Designing a minibinder against a DpnD/PcfM-like domain

The target was a DpnD/PcfM-like C-terminal domain-containing protein from Flavobacteriaceae, possibly just one domain of it. The site comprised two helices and their connecting loop, with aliphatic side chains bordered by charged ones. All structures were computed, and every effect on binding is a prediction rather than a measurement.

Target sequence: METFKIEIQELLSKTIETQAENIEEAIEKVNQMYRKEEIVLDYNDFVDKKIIPQTLMNEKEILIKEIIEYLYIEEKKHFEELEEPDNHIFSKIKKLKNLID

Starting binder, 88 residues: SEESEEERKEEIIAIVEELKDYYGEAGKSNEVPRVRRKLRRARANPGSGSDSEEEIRILRRMLRRAIRRQARYKESYPLLKILLELLQ

Predicted starting complex, target first:
């Protein structure tokens, strides 16, 4: 028996007509109406649903980053402290670390 | 963009594969026994006193580095294999 974390995402959409002098003012008017709860989205505004397993993806990404960080720390130590011959591995690991960020 | 994300993932995988191949070959290196032989020869056939002591000191430092490097490569190689599996 295992415990899983599953994320449920819903997309709700409602179109609002408003009068304003320009589009920026119209957007701000609608934004204020939303913040004041004068516009409330509900099940009638439903467009789409996604069900996403949360925990497995995070653990995989965490492990990838941890392995790369370990390799970076170990190679940096040997490159900087022990003056090992240039083999370009440290620059490759630095590039790898930058790509995953 | 999806194109940029796919290119980034492909580049990550290519680098990890290159590192895996490098660490695999480096773990098989004969550097440690080679430096040990040099140190043994230097101790058996000393030159002038102070030059000989400095050479031996340098070779001992090189041997220590070689041993640490080989251990690092051997330890890291399985991690790179795991990393490739996670990226698939």
């Amino acid at each position: 028996m295992e415990t899983f974390k599953i994320e449920i995402q819903e997309l709700l959409s409602k179109t609002i007509e408003t009068q304003a002098e320009n589009i920026e003012e119209a957007i701000e008017k609608v934004n204020q109406m939303y913040r004041k709860e004068e516009i409330v989205l509900d099940y009638n505004d439903f467009v789409d649903k996604k069900i996403i397993p949360q925990t497995l993806m995070n653990e995989k990404e965490i492990l990838i980053k941890e392995i790369i960080e370990y390799l970076y720390i170990e190679e940096k130590k040997h490159f900087e402290e022990l003056e090992e011959p240039d083999n370009h591995i440290f620059s490759k690991i630095k590039k790898l670390k930058n790509l995953i960020d | 963009s999806e194109e940029s994300e796919e290119e980034r993932k492909e580049e990550i995988i290519a680098i990890v594969e290159e590192l895996k191949d490098y660490y695999g070959e480096a773990g098989k290196s004969n550097e440690v026994p080679r430096v040990r032989r040099k140190l043994r020869r230097a101790r058996a056939n000393p030159g002038s006193g102070s030059d000989s002591e400095e050479e031996i000191r340098i070779l001992r430092r090189m041997l220590r580095r070689a041993i640490r490097r080989q251990a690092r490569y051997k330890e890291s190689y399985p991690l790179l294999k795991i990393l490739l599996e996670l990226l698939q």

The binder's first helix lay along the target from Ile89 to Leu99, while its third ran from the loop at Glu84 back to Leu63. All mutations were in the binder, and each trial was built on and compared with the template, the best design so far.

In trial 1, the binder bearing Leu19Ile + Tyr22Met + Ser76His + Ile82Gln was predicted to engage the target more tightly than the starting design. On the first helix, Ile19 gave up the target's Ile89, kept Ile93 and added Lys92 and Leu96, while the flexible Met22 reached His88 as well as Ile89. On the third, Ser76 and Ile82 had only grazed the target, but His76 packed against its Leu71 and hydrogen-bonded to Glu75, and Gln82 rested on Ile67. Broader coverage may explain the gain, though no single mutation can be credited. All four entered the template.

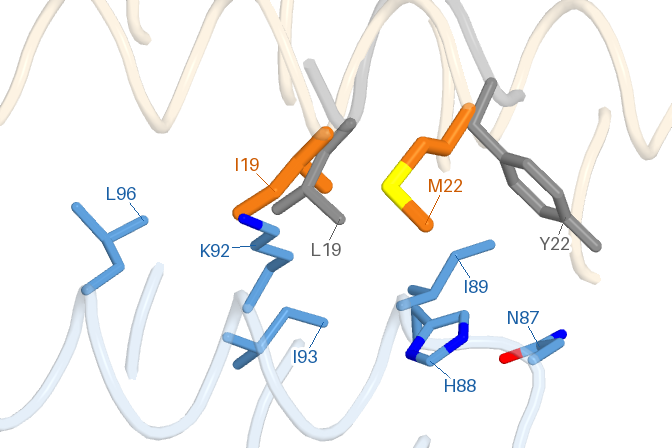
Leu19Ile and Tyr22Met near the target's His88, Ile89, Lys92, Ile93 and Leu96, with the old binder laid onto the new pose, old side chains gray, new ones orange and target residues blue. Here and below, any dashes link polar atoms that lie close in one sampled model; the text goes by what most predictions agree on, which may be fewer bonds.

Trial 2 introduced Ser50Pro + Met62Lys + Arg72Leu + His76Asn, and the modelled hold was neither tighter nor looser. Positions 50 and 62 made no steady contact. Arg72 had formed salt bridges with the target's Glu75 and Glu84 and both packed against and hydrogen-bonded to His78, all of which leucine gave up. Asn76 moved from the target's Leu71 and Glu75 to Tyr70. New salt bridges, from the binder's Glu11 to Lys95 and its Arg68 to Glu81, may have compensated. The template was retained.

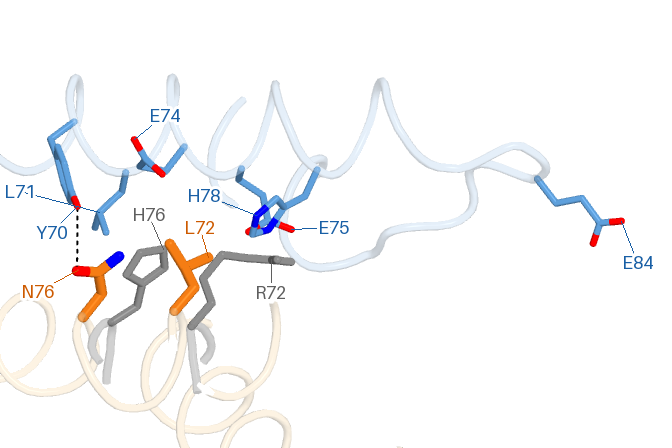
His76Asn and Arg72Leu beside the target's Tyr70, Leu71, Glu75, His78 and Glu84.

Trial 3 examined Met62His + Arg65Val, which left predicted binding essentially unaffected. Position 62 again made no steady contact. Arg65 had only brushed the target's Glu83, so there was probably little to lose, and valine settled against Glu84. Neither mutation was kept.

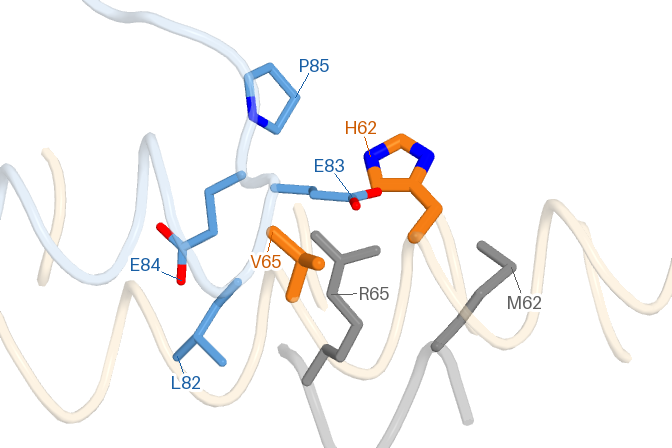
Arg65Val and Met62His with the target's Leu82, Glu83, Glu84 and Pro85.

Scoring Arg65Val + Arg72Asn + Leu80Arg + Leu83Val in trial 4 suggested much poorer binding. The binder's Leu83 had spanned the target's Ile64, Ile67 and Ile68, whereas the shorter valine reached only Ile67. Asn72 lost the arginine's salt bridges, and Arg80 still lay on the target's Leu71 but brought a charge to that greasy surface. Val65, tolerated in trial 3, now touched the target's His78, Glu81 and Leu82. Poorer hydrophobic packing plausibly contributed, and the set was dropped.

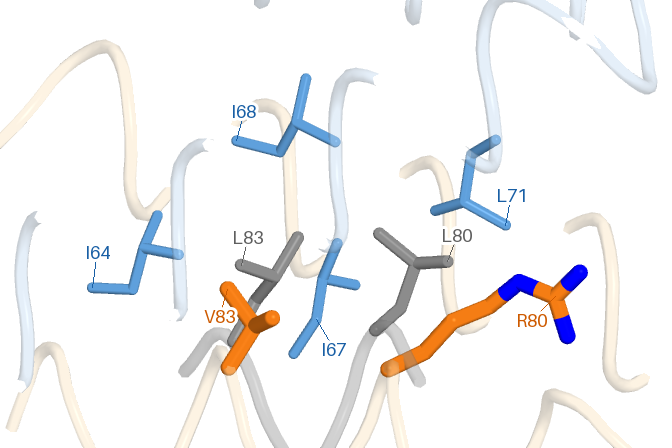
Leu83Val and Leu80Arg against the target's Ile64, Ile67, Ile68 and Leu71.

The Ile15Leu + Ser50Pro variant of trial 5 was expected to bind about as well as the template. Ile15 had packed only on the target's Lys95, and leucine, which branches farther from the backbone, also reached Lys92 and Leu96. Pro50 stayed clear of the interface. The wider contact brought no evident benefit, and the template stood.

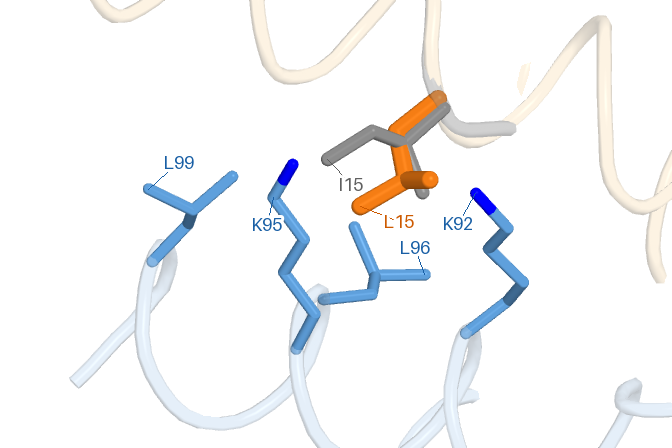
Ile15Leu among the target's Lys92, Lys95, Leu96 and Leu99.

Trial 6, Ile12Ala + Ile15Leu + Val32Ile + Pro78Gly, was computed to be roughly neutral. Leu15 spread as before, but shrinking position 12 surrendered the target's Leu96 and Ile100, leaving only Leu99. The binder's Arg8 traded its hydrogen bonds to the target backbone for packing on Leu99. Binder positions 32 and 78 had no steady contacts. Gains and losses may have cancelled, and nothing was carried forward.

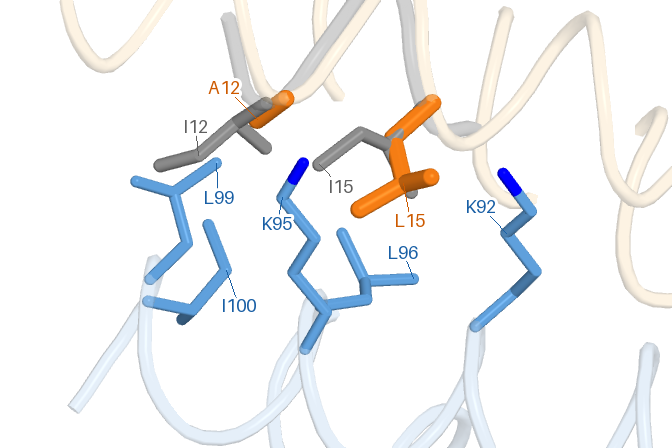
Ile15Leu and Ile12Ala facing the target's Lys92, Lys95, Leu96, Leu99 and Ile100.

With Arg8Ala + Tyr23Ala + Ala26Arg + Leu83Arg, the binder in trial 7 was predicted to engage the target far less tightly. Ala8 lost the hydrogen bonds to the backbone of the target's Leu99 and Ile100, Ala23 lost Glu75 and Ile89, and Arg26 found no steady partner. Arg83, a charged residue where leucine had met the target's isoleucines, kept only Ile67. The pose shifted, bringing the binder's Glu5 near the like-charged Glu61 of the target. With so much disturbed, the cause could not be isolated, and the variant was discarded.

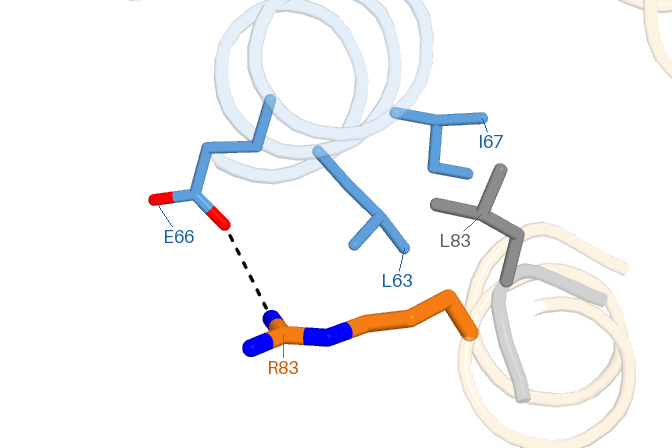
Leu83Arg near the target's Leu63, Glu66 and Ile67, with the old binder laid onto the new pose.

Trial 8 made the change Ile15Leu + Gly27Ala, and the modelled hold became tighter. Leu15 again covered the target's Lys92, Lys95 and Leu96. The binder's Tyr23 and His76 lost their hydrogen bonds to Glu75, while Tyr23 gained packing on the target's Leu71 and Ile93. Ala27 made no steady contact, but alanine favors a helix more than glycine does and may have steadied the first one. Ile15Leu had brought no gain in other combinations, which hints at a role for Gly27Ala, although it was never tested alone. Both joined the template.

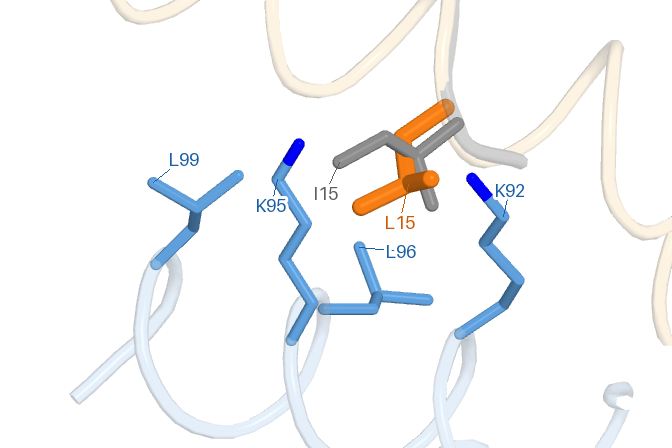
Ile15Leu beside the target's Lys92, Lys95, Leu96 and Leu99.

In trial 9, Arg72Phe + Leu86Val diminished predicted binding. Phenylalanine packed on the target's Glu74, Glu75 and His78 but could not replace arginine's salt bridges or hydrogen bond. Val86 kept the leucine's contacts with the target's Leu63 and Ile64 and added Lys60. An uncharged ring among glutamates is a plausible cause, though leucine at 72 had been tolerated in trial 2 and the valine may share the blame. Neither was adopted.

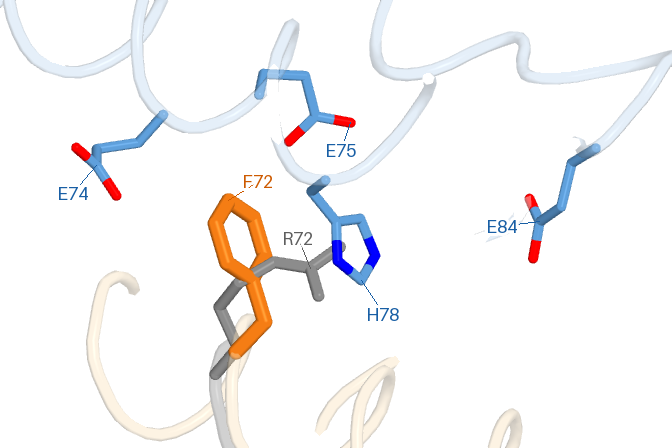
Arg72Phe against the target's Glu74, Glu75, His78 and Glu84.

Scoring Ile12Ala + Met62His in trial 10 suggested unchanged binding. Ile12 had packed on the target's Leu99 and Ile100, which alanine scarcely reached, while the binder's Arg8 picked up packing on Leu99. His62 had no steady partner. As in trial 6, a large side chain at 12 appeared dispensable. The template stayed.

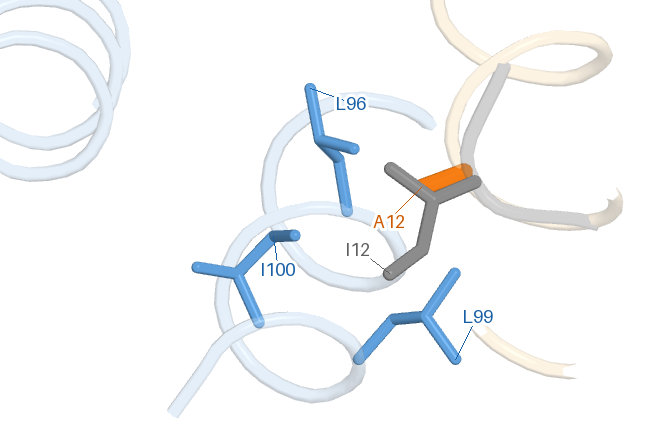
Ile12Ala opposite the target's Leu96, Leu99 and Ile100.

The Arg8Gln + Met22Tyr + Ala26Val + Leu83Tyr variant of trial 11 was expected to bind much less tightly. Gln8 preserved the hydrogen bond to the backbone of the target's Leu99, and Val26 made no steady contact. Tyr22 kept the target's Ile89 but lost methionine's contacts with His88 and Lys92. Tyr83 touched the target's Ile64 and Ile68 but missed Ile67, perhaps because a rigid ring fits poorly there. The binder's Tyr73 also lost its hold on Glu75. The set was rejected.

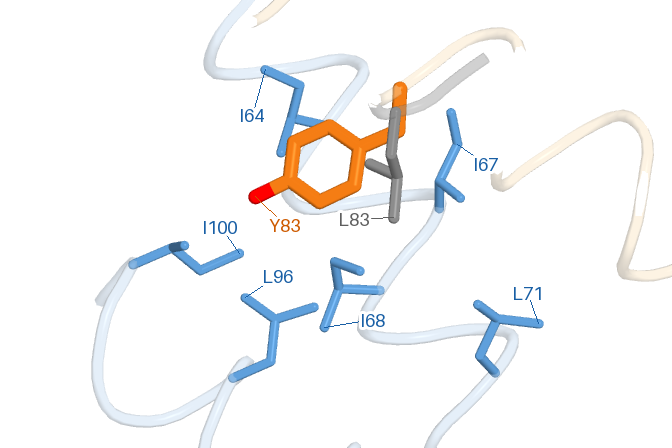
Leu83Tyr among the target's Ile64, Ile67, Ile68, Leu71, Leu96 and Ile100.

Trial 12, Leu80His + Leu83Phe, was computed to give a far weaker binder. Phe83 retained the leucine's isoleucine partners and even reached the target's Leu96 and Ile100, while His80 stayed on Leu71. The binder's Tyr23 left Leu71 and its Tyr73 left Glu75, but the contacts do not readily explain so large a loss. The ring may have crowded the site, or histidine may have been too polar for its position. Both were dropped.

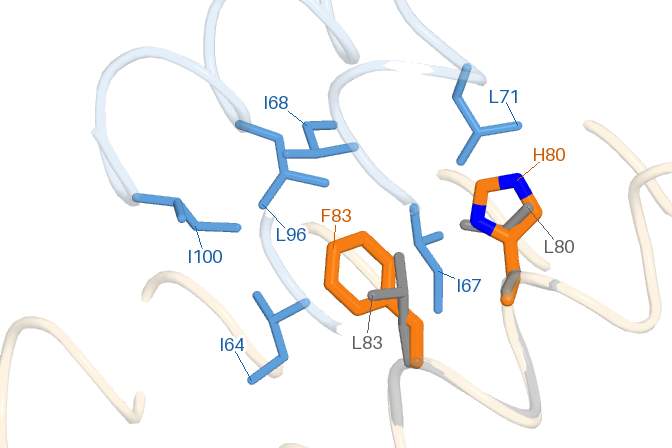
Leu83Phe and Leu80His with the target's Ile64, Ile67, Ile68, Leu71, Leu96 and Ile100.

The binder bearing Leu80Tyr + Leu83Glu in trial 13 was predicted to engage the target far less tightly than the template. Tyr80 added the target's Tyr70 to Leu71, but the new glutamate lost Ile64 and Ile68 and kept only Ile67. A carboxylate is costly to bury against aliphatic side chains, which probably contributed. The binder's Arg72 also lost its salt bridge to the target's Glu84. The template was unchanged.

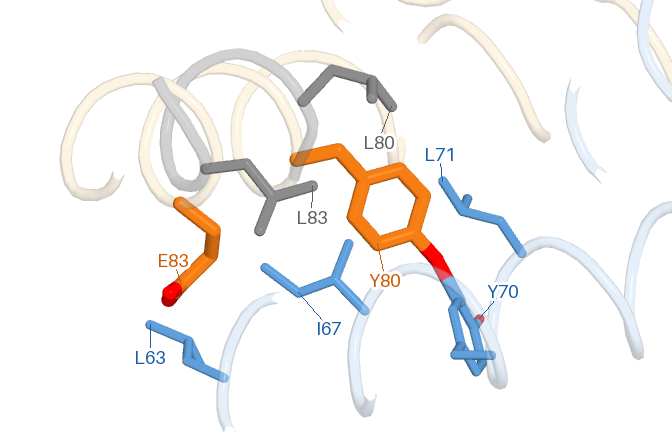
Leu83Glu and Leu80Tyr near the target's Leu63, Ile67, Tyr70 and Leu71.

The change in trial 14 was Glu18Met + Arg72Asn, and the modelled hold loosened. Met18 still packed on the target's Lys92 but could not form the glutamate's salt bridge. The short, neutral Asn72 lost steady contact with the target's Glu75, His78 and Glu84. Either loss of charge pairing could have been responsible, and neither mutation was kept.

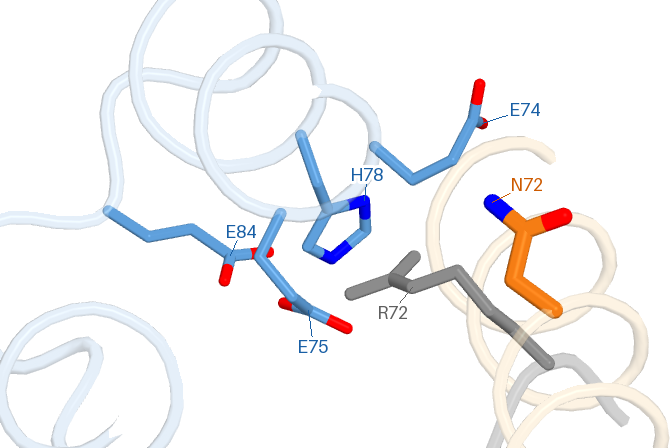
Arg72Asn opposite the target's Glu74, Glu75, His78 and Glu84.

Trial 15 examined Ile12Ala + Met62His + Arg69Val + Arg72Tyr, which reduced predicted binding. Ala12 and His62 again offered little contact, and since that pair had been neutral in trial 10, suspicion fell on the other two. Position 69 moved from the target's Glu84 to His78. Tyr72 packed on the target's Glu74, Glu75 and His78 and hydrogen-bonded to Glu75, but the salt bridges were gone. Removing two positive charges beside this acidic patch probably outweighed the new contacts. The variant was set aside.

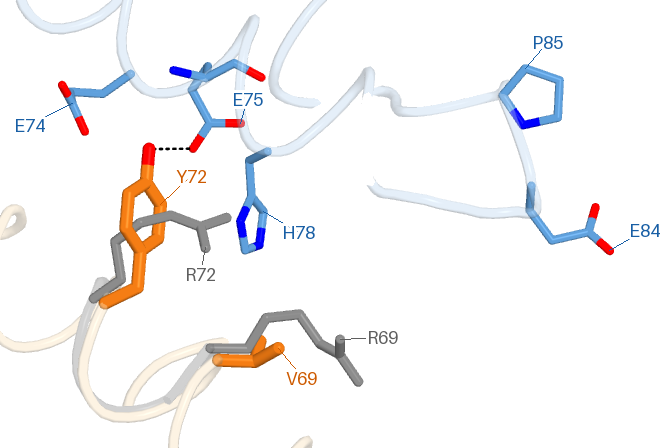
Arg72Tyr and Arg69Val beside the target's Glu74, Glu75, His78, Glu84 and Pro85.

Scoring Arg72Tyr + Gln82Ala + Leu83Tyr + Leu87Ala in trial 16 suggested much poorer binding. Tyr72 sat as in the previous trial. The binder's Ala82 let go of the target's Ile67, its Ala87 let go of Ile64, and Tyr83 merely skimmed Ile67. Uncovering the isoleucine patch likely explains why the loss was larger than in trial 15. None was retained.

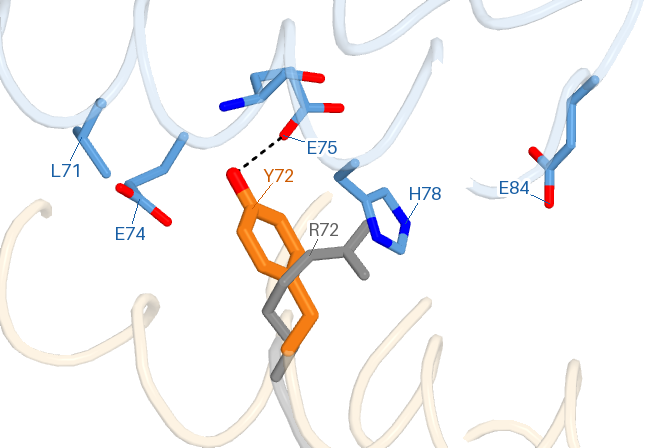
Arg72Tyr with the target's Leu71, Glu74, Glu75, His78 and Glu84.

The Arg8Trp + Glu18Asp variant of trial 17 was expected to bind about as well as the template. Tryptophan kept the hydrogen bond to the backbone of the target's Leu99 and added packing on Leu99 and Ile100. The shorter Asp18 lost its packing on the target's Lys92 but preserved the salt bridge. Keeping both polar interactions may explain the tolerance. The template was not replaced.

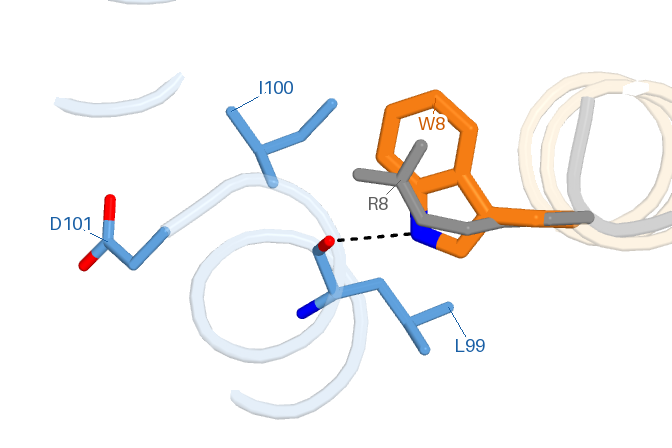
Arg8Trp beside the target's Leu99, Ile100 and Asp101.

The best design was the template from trial 8, carrying Ile15Leu + Leu19Ile + Tyr22Met + Gly27Ala + Ser76His + Ile82Gln. It was predicted to bind better than the start, with a confidently modelled interface.

Final binder: SEESEEERKEEIIALVEEIKDMYGEAAKSNEVPRVRRKLRRARANPGSGSDSEEEIRILRRMLRRAIRRQARYKEHYPLLKQLLELLQ

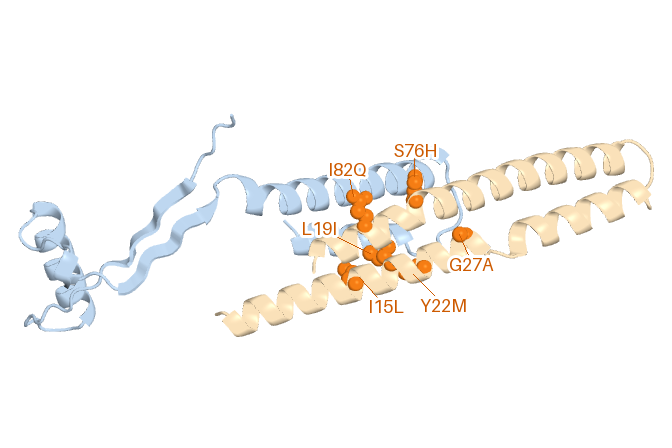
The final complex, with the target pale blue, the binder pale orange and side chains that differ from the start as orange spheres.

The predictions favor leucine at binder position 83, against the target's Ile64, Ile67 and Ile68, supported by leucines at 80 and 87. Every variant with a smaller, aromatic or charged residue at 83 fared far worse, though each carried other mutations. On the first helix they favor Leu15, Ile19, Met22 and Tyr23 over the target's surface from His88 to Leu96, with alanine at 27. On the third, His76 and Gln82 extended coverage of the target's Leu71 and Ile67. These choices were supported only in groups.

Around that hydrophobic center, the predictions favor complementary charge: an acid at binder position 18 for the target's Lys92, and arginine at 72 for its Glu75 and Glu84, although one variant lost that arginine without penalty. Binder positions 8, 12, 50, 62 and 65 tolerated some substitution. The changes to avoid are those that uncover the isoleucine patch, put charge or rings into it, or give up salt bridges without compensation.